# Designing a minibinder for a DUF4097 domain-containing protein

The target is a DUF4097 domain-containing protein from Lachnospiraceae.

Target sequence: MIQVNISLSTGDINFFASVSKLAKIKAITGNIRVENTSAGALDLSVTTGKVTVSGATCRDDITVDVVTGSAYLTDSSCRSVISSGITGSISLNNVIQEVRMDRKNE

Starting binder: SDAEIEAHVARTRERYREEFAELSPETVERIIAISRRRYRELEEETGGSLLSGDVTINMEIDPDGNVRTRIYVDGELVFRRDPNN

The two are predicted to dock like this:
């Protein structure tokens, strides 16, 4: 079973992968872009910056933590989108969730 | 090191100067405190070998578990692995 853990202090991470388990991707300052990706779950975190997810298929949750900045998820499917942060926004477009959970801004 | 952490904080303040100007000073300091803490945690986790730059990871696994991997840093291919290679 394949699990991926990627961490960057400053810069951008572009991720195009098929993994069977968790893909955990972290940047402290910068942007995370996940495109055309399948995984068991996605755990995406930036402290300052942007998270963009397009064309992701996950069996379990997509978790997005953006302390300040924005998250954009499009054309994806997962169990649930779980988001957290202090400031900024999350935007979903054409994202199918097996278990819809309303996101709280806190 | 403390010097590296403060350089990171300074770069973050400059890069997001406009965004931070729209927030209260208290909120900005909370964000910076989190950024400082996470940078230190990453330093400890990596033994001081922090990565930066533009990283692209292409990693494909088929249903049979065959994996093809390509990793690029700043546009340069730095790692390659093919199934049965």
């Amino acid at each position: 079973m394949i699990q991926v853990n990627i961490s960057l202090s400053t810069g951008d991470i572009n991720f195009f992968a098929s993994v069977s388990k968790l893909a955990k991707i972290k940047a402290i300052t910068g942007n995370i872009r996940v495109e055309n990706t399948s995984a068991g779950a996605l755990d995406l975190s930036v402290t300052t910056g942007k998270v963009t997810v397009s064309g992701a298929t996950c069996r379990d949750d997509i978790t997005v933590d953006v302390v300040t900045g924005s998250a954009y998820l499009t054309d994806s499917s997962c169990r649930s989108v779980i988001s957290s942060g202090i400031t900024g926004s999350i935007s979903l477009n054409n994202v199918i969730q097996e278990v819809r959970m309303d996101r709280k801004n806190e | 090191s403390d010097a590296e952490i403060e350089a990171h904080v300074a770069r973050t303040r400059e890069r997001y100067r406009e965004e931070f100007a729209e927030l209260s000073p208290e909120t900005v300091e909370r964000i910076i405190a989190i950024s400082r803490r996470r940078y230190r945690e990453l330093e400890e986790e990596t033994g001081g070998s922090l990565l930066s730059g533009d990283v692209t990871i292409n990693m494909e696994i088929d249903p049979d578990g065959n994996v093809r991997t390509r990793i690029y840093v700043d546009g340069e291919l730095v790692f390659r692995r093919d199934p049965n290679n």

All structures and binding outcomes here are computed predictions, not measurements.

## Trial 1

Problem: Binder E22, in helix 2, has no lasting target contact. What does E22->A do?

Solution: Predicted binding is essentially unchanged, and alanine makes no lasting contact either. The starting design remains the reference, the best design so far.

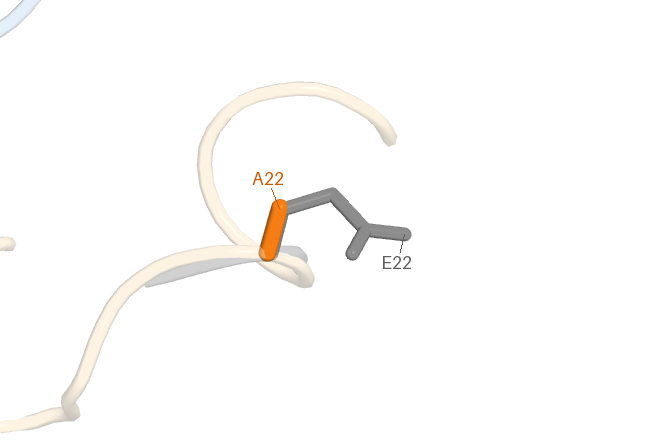
E22->A, with no target residue near enough to draw; close-ups show old side chains gray, new ones orange and target residues blue. Throughout, dashed lines are the polar contacts of just the one model drawn; the text follows the consensus of the predictions, so the two can differ.

## Trial 2

Problem: Binder loop residue L51 hydrogen-bonds through its backbone to target S9, while strand residue E60 has no steady contact. How does L51->Y + E60->V fare?

Solution: The predicted effect is neutral, so the reference stays. Y51 adds packing on target L8 and keeps the backbone bonds, which need no particular side chain. V60 makes no steady contact.

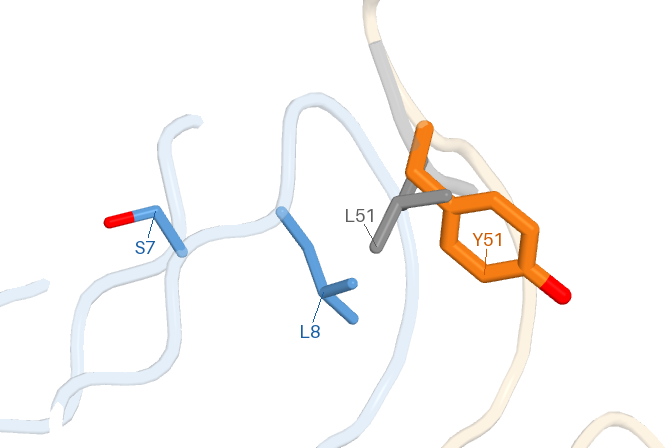
L51->Y with target S7 and L8.

## Trial 3

Problem: Binder loop residue S52 rests against target T10. Does S52->Q matter?

Solution: The model sees little difference, and the reference stands. Glutamine only grazes target L8, S9 and T10.

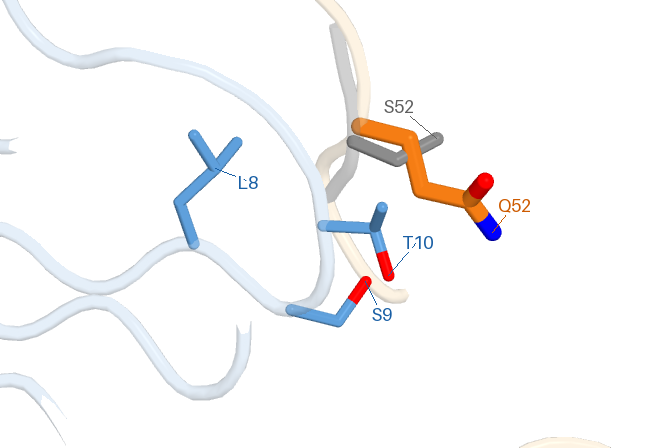
S52->Q with target L8, S9 and T10.

## Trial 4

Problem: Binder V55, in strand 1, packs on target L8 and pairs backbones with target D12 and N14. What follows from V55->T?

Solution: The modelled interface improves, giving a new reference. T55 still packs on L8 but pairs with target T10 and D12: the strand pairing shifts. Threonine keeps valine's strand-friendly branching, and its hydroxyl may suit this polar stretch.

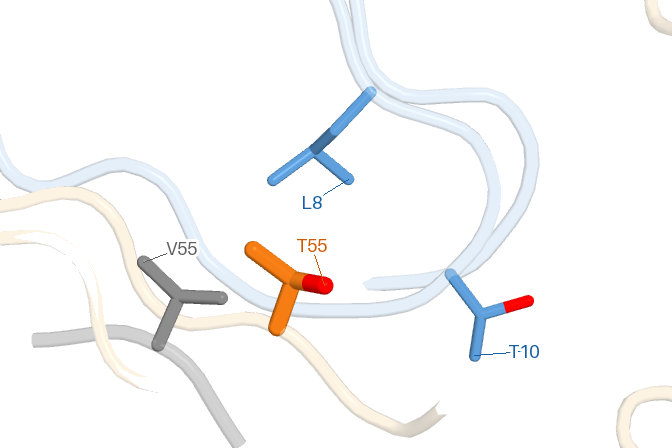
V55->T with target L8 and T10, the old binder laid onto the new pose.

## Trial 5

Problem: Binder L42, in helix 3, packs against target S7 and L8. What about L42->A?

Solution: The variant is predicted to bind more weakly and is dropped. Alanine only brushes target I28, probably being too short to fill leucine's space.

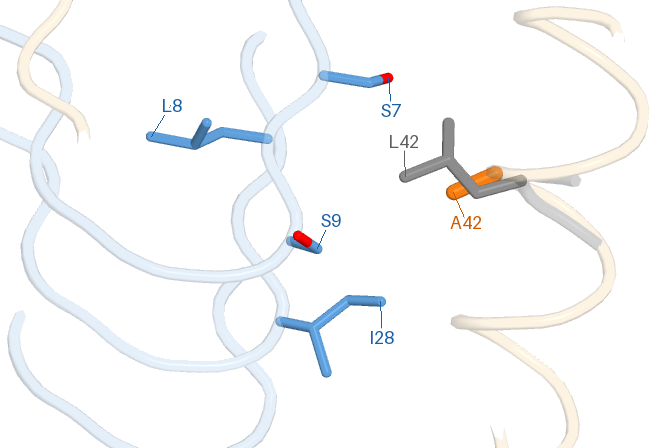
L42->A with target S7, L8, S9 and I28.

## Trial 6

Problem: Binder R15, in helix 1, forms a salt bridge with target D12. Binder R38, in helix 3, packs on target I28, hydrogen-bonds to S45 and T47, and salt-bridges D65. What does R15->Y + R38->V do?

Solution: The predicted loss is large, and the reference stays. No reliable binding arrangement emerges. Valine lacks arginine's reach and charge, a plausible cause, though neither mutation is isolated.

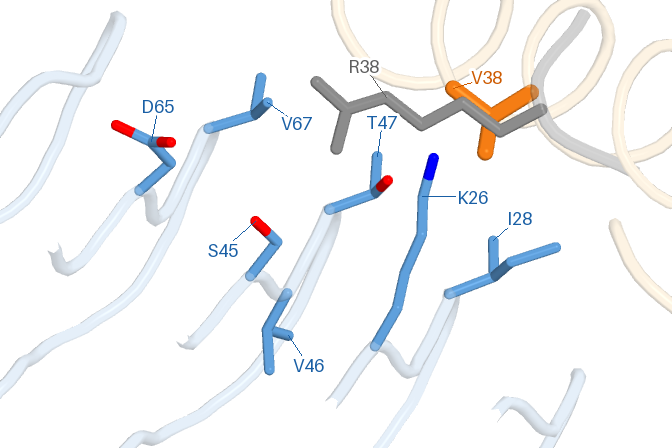
R38->V with target residues including I28, S45, T47 and D65.

## Trial 7

Problem: Binder I34, in helix 3, packs on target T47 and V67; loop residue D54 skims target T10 and G11. How does I34->R + D54->E compare?

Solution: Predicted binding holds level, leaving the reference in place. Both positions keep their contacts, with arginine's long hydrocarbon stem perhaps standing in for isoleucine.

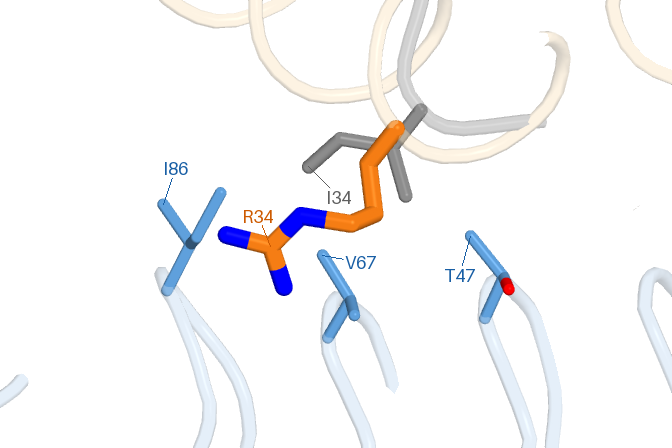
I34->R with target T47, V67 and I86.

## Trial 8

Problem: Binder F20, in helix 2, packs on target T48. Strand residue I57 packs on target I6 and L8 and pairs with target D12 and N14. What comes of F20->T + I57->M?

Solution: By the model, the variant is far less likely to bind, and it is discarded. Its placement is uncertain. Losing either the aromatic ring or the strand's branched side chain could be responsible.

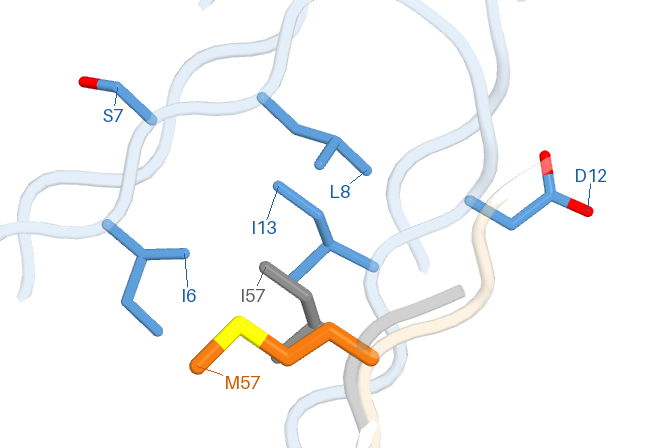
I57->M with target residues including I6, L8 and D12.

## Trial 9

Problem: Binder R38 reaches target I28, S45, T47 and D65, and binder I57 lies on target I6 and L8. What about R38->S + I57->T?

Solution: The predicted effect is strongly negative, with no dependable pose, so the reference stays. Both replacements are small and polar, probably sacrificing a salt bridge and hydrophobic packing. Their separate costs are unknown.

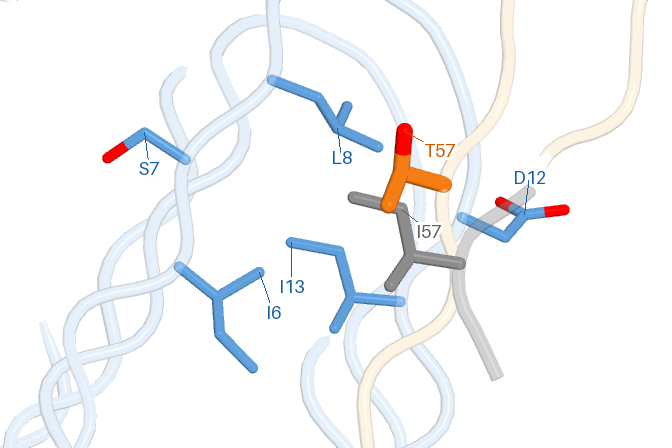
I57->T with target residues including I6 and L8, the variant laid onto the earlier design's pose.

## Trial 10

Problem: In the binder's strand 1, T56 grazes target D12 and N14, while M59 packs on target M1, I6 and F15 and pairs with N14 and F16. What does T56->R + M59->E do?

Solution: The modelled interface deteriorates sharply, and the pair is dropped. R56 packs on target F16, while E59 moves to target A17 and S18. A charge probably suits methionine's hydrophobic patch poorly, though R56 may contribute.

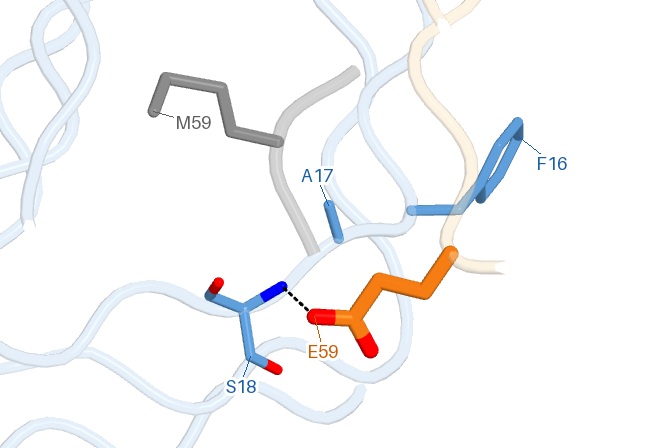
M59->E with target F16, A17 and S18, the old binder laid onto the new pose.

## Trial 11

Problem: Binder I34 sits against target T47 and V67. How does I34->L fare?

Solution: The result is a predicted loss, so isoleucine stays. Leucine keeps V67 but loses T47. Arginine reached both in trial 7, suggesting that fit matters more here than hydrophobicity alone.

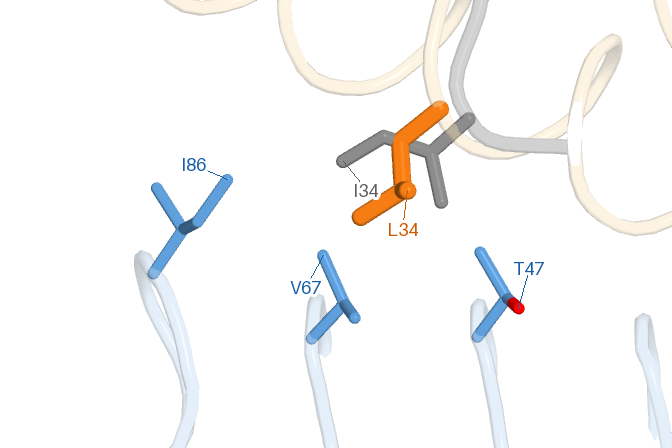
I34->L with target T47, V67 and I86.

## Trial 12

Problem: Binder R15 forms a salt bridge with target D12. What happens with R15->Q?

Solution: Predicted binding barely moves, and the reference stands. Glutamine merely brushes target T10 and T29, so the bridge seems dispensable. This points toward R38->V as the trouble in trial 6, although tyrosine at 15 could also be harmful.

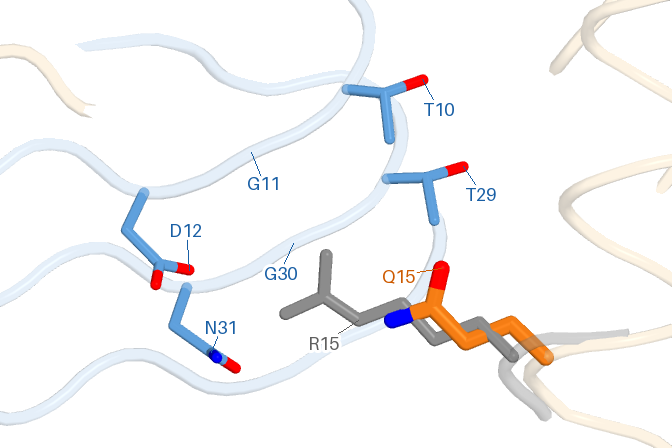
R15->Q with target residues including T10, D12 and T29.

## Trial 13

Problem: Neither binder E19, in helix 2, nor loop residue S52 has a steady target contact in the reference. What does E19->V + S52->Q do?

Solution: The predicted gain is large, and this becomes the reference. V19 just reaches target T68, Q52 has no steady contact, and binder I61 gains backbone pairing with target F16 and S18. S52->Q was neutral on the starting design, hinting at E19->V, but the mutated residues' contacts do not explain the gain.

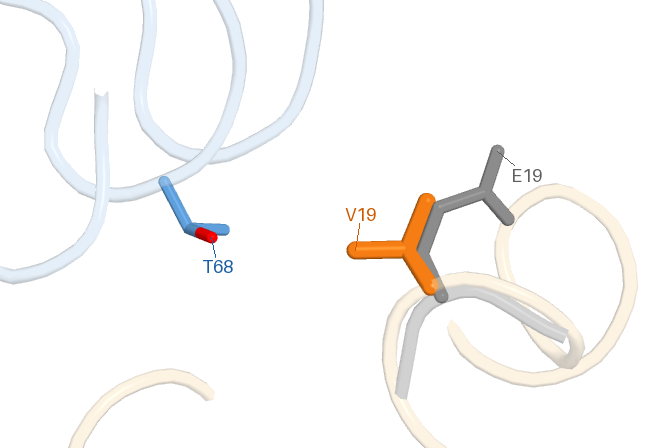
E19->V with target T68.

## Trial 14

Problem: Binder E22 has no lasting contact, and I31, in helix 3, packs on target T68. How does E22->A + I31->V fare?

Solution: The design is predicted to bind more tightly, and both mutations carry forward. A22 stays clear of the target, while V31 packs on target V67 as well as T68. The smaller side chain may fit more snugly, though it is not tested alone.

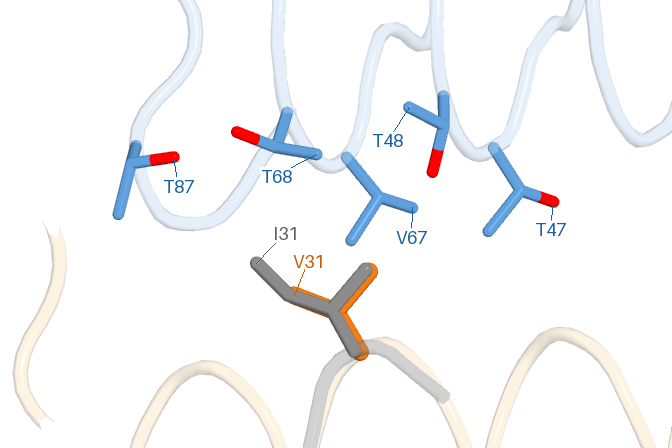
I31->V with target residues including V67 and T68.

## Trial 15

Problem: Binder loop residue L50 has no steady target contact. What about L50->I?

Solution: The predicted effect is positive, and the variant becomes the reference. I50 lightly touches target S9, and binder P63 regains packing on target S18. Isoleucine's branching might steady the loop, but the contacts explain little.

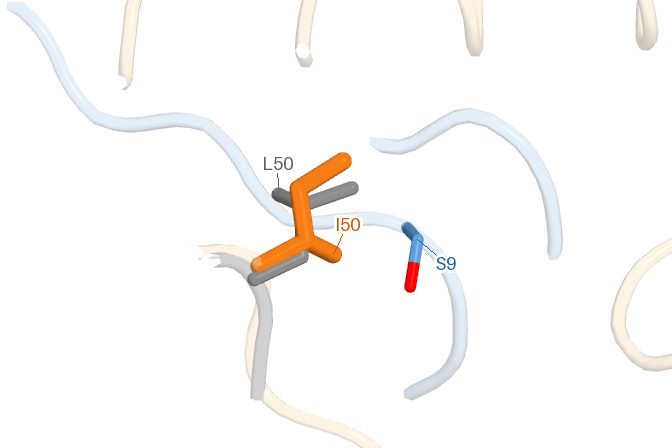
L50->I with target S9.

## Trial 16

Problem: In the binder's strand 1, N58 hydrogen-bonds to target N14 and E60 packs on target F16. What follows from N58->L + E60->D?

Solution: Predicted binding is much weaker, so the reference holds. L58 packs on F16 but cannot form asparagine's hydrogen bond, and the shorter D60 only skims target S18 and V19. Either change could be costly.

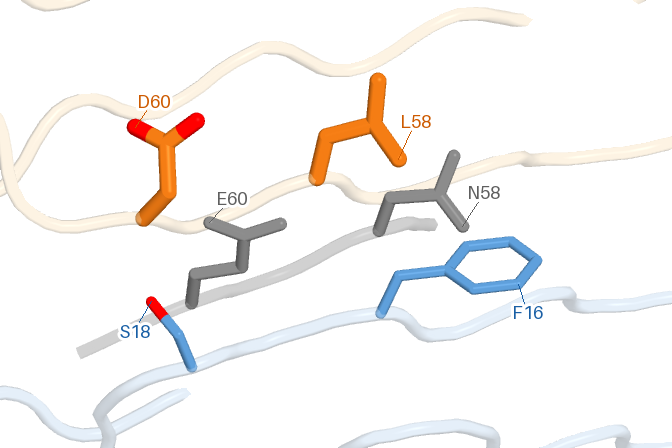
N58->L + E60->D with target F16 and S18, the old binder laid onto the new pose.

## Trial 17

Problem: Binder R15 now grazes target T10 and G11, and binder I50 grazes target S9. What does R15->T + I50->S do?

Solution: The modelled interface deteriorates greatly, and the pair is dropped. Neither new residue holds a contact; binder L42 loses target L8, and binder E45 loses its salt bridge to target K26. Threonine may weaken the helix, or serine may loosen the loop.

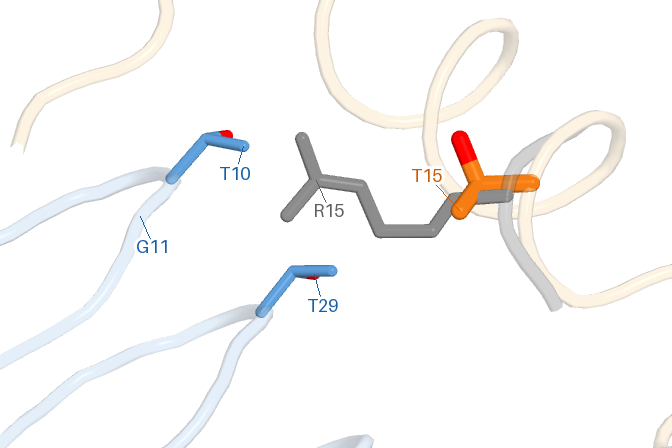
R15->T with target T10, G11 and T29.

## Trial 18

Problem: Binder D54 skims target T10 and G11. Strand residue I61 packs on target M1, F15 and A17 and pairs with F16 and S18. How does D54->T + I61->W compare?

Solution: The model finds binding far less likely, so the reference stays. T54 brushes target D12 and N14, while W61 only grazes S18 and loses the backbone pairing. Tryptophan is probably too bulky, though T54 may share the blame.

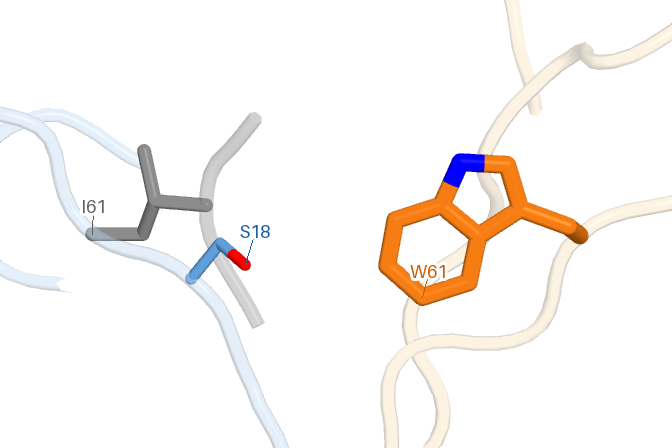
I61->W with target S18, the old binder laid onto the new pose.

## Trial 19

Problem: Binder R30, in helix 3, packs on target I86. Does R30->K matter?

Solution: The predicted effect is neutral, and the reference remains. Lysine loses that contact, suggesting it contributes little.

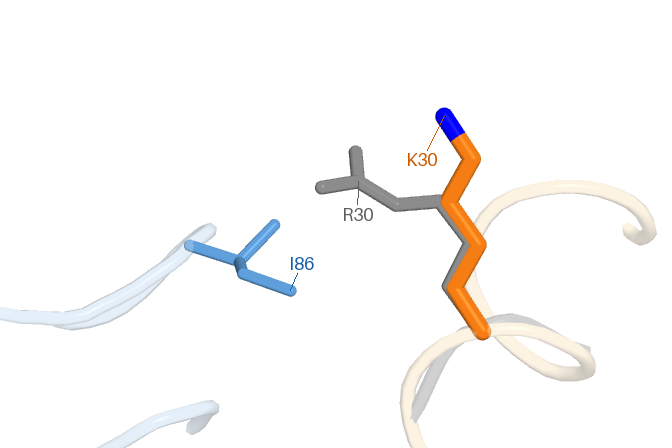
R30->K with target I86.

## What this target wants from a binder

The best design comes from trial 15 and carries E19->V + E22->A + I31->V + L50->I + S52->Q + V55->T. It is predicted to bind far more tightly than the start, with a confidently modelled interface.

Final binder: SDAEIEAHVARTRERYREVFAALSPETVERVIAISRRRYRELEEETGGSILQGDTTINMEIDPDGNVRTRIYVDGELVFRRDPNN

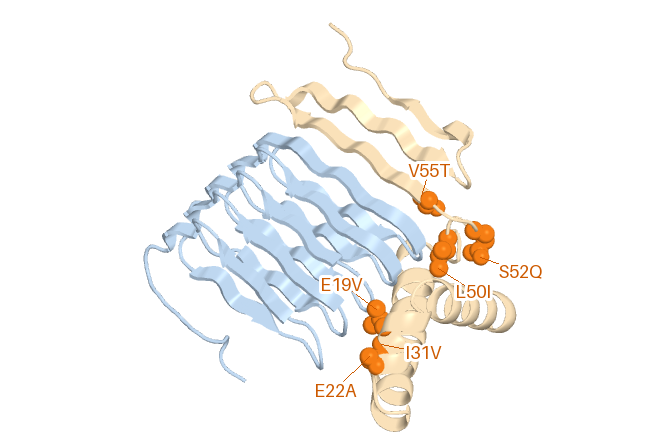
The final complex, with the target pale blue, the binder pale orange and side chains that differ from the start as orange spheres.

The predictions favor a binder strand paired along target T10 to S18. It has threonine at 55 and hydrophobic I57, M59 and I61 covering target I6, L8 and F15. Binder N58 hydrogen-bonds to target N14, and E60 lies against target F16.

On the helices, they favor leucine over alanine at 42, a side chain at 34 that reaches both target T47 and V67, and R38 bridging to target D65. Binder H8, T12, Y16 and F20 cover target I28, T29 and T48. Isoleucine is preferred at loop position 50, and valines at 19 and 31 accompany predicted gains.

The predictions argue against shortening R38, replacing I57, putting a charge at 59 or adding bulk at 61, although these warnings all come from paired mutations.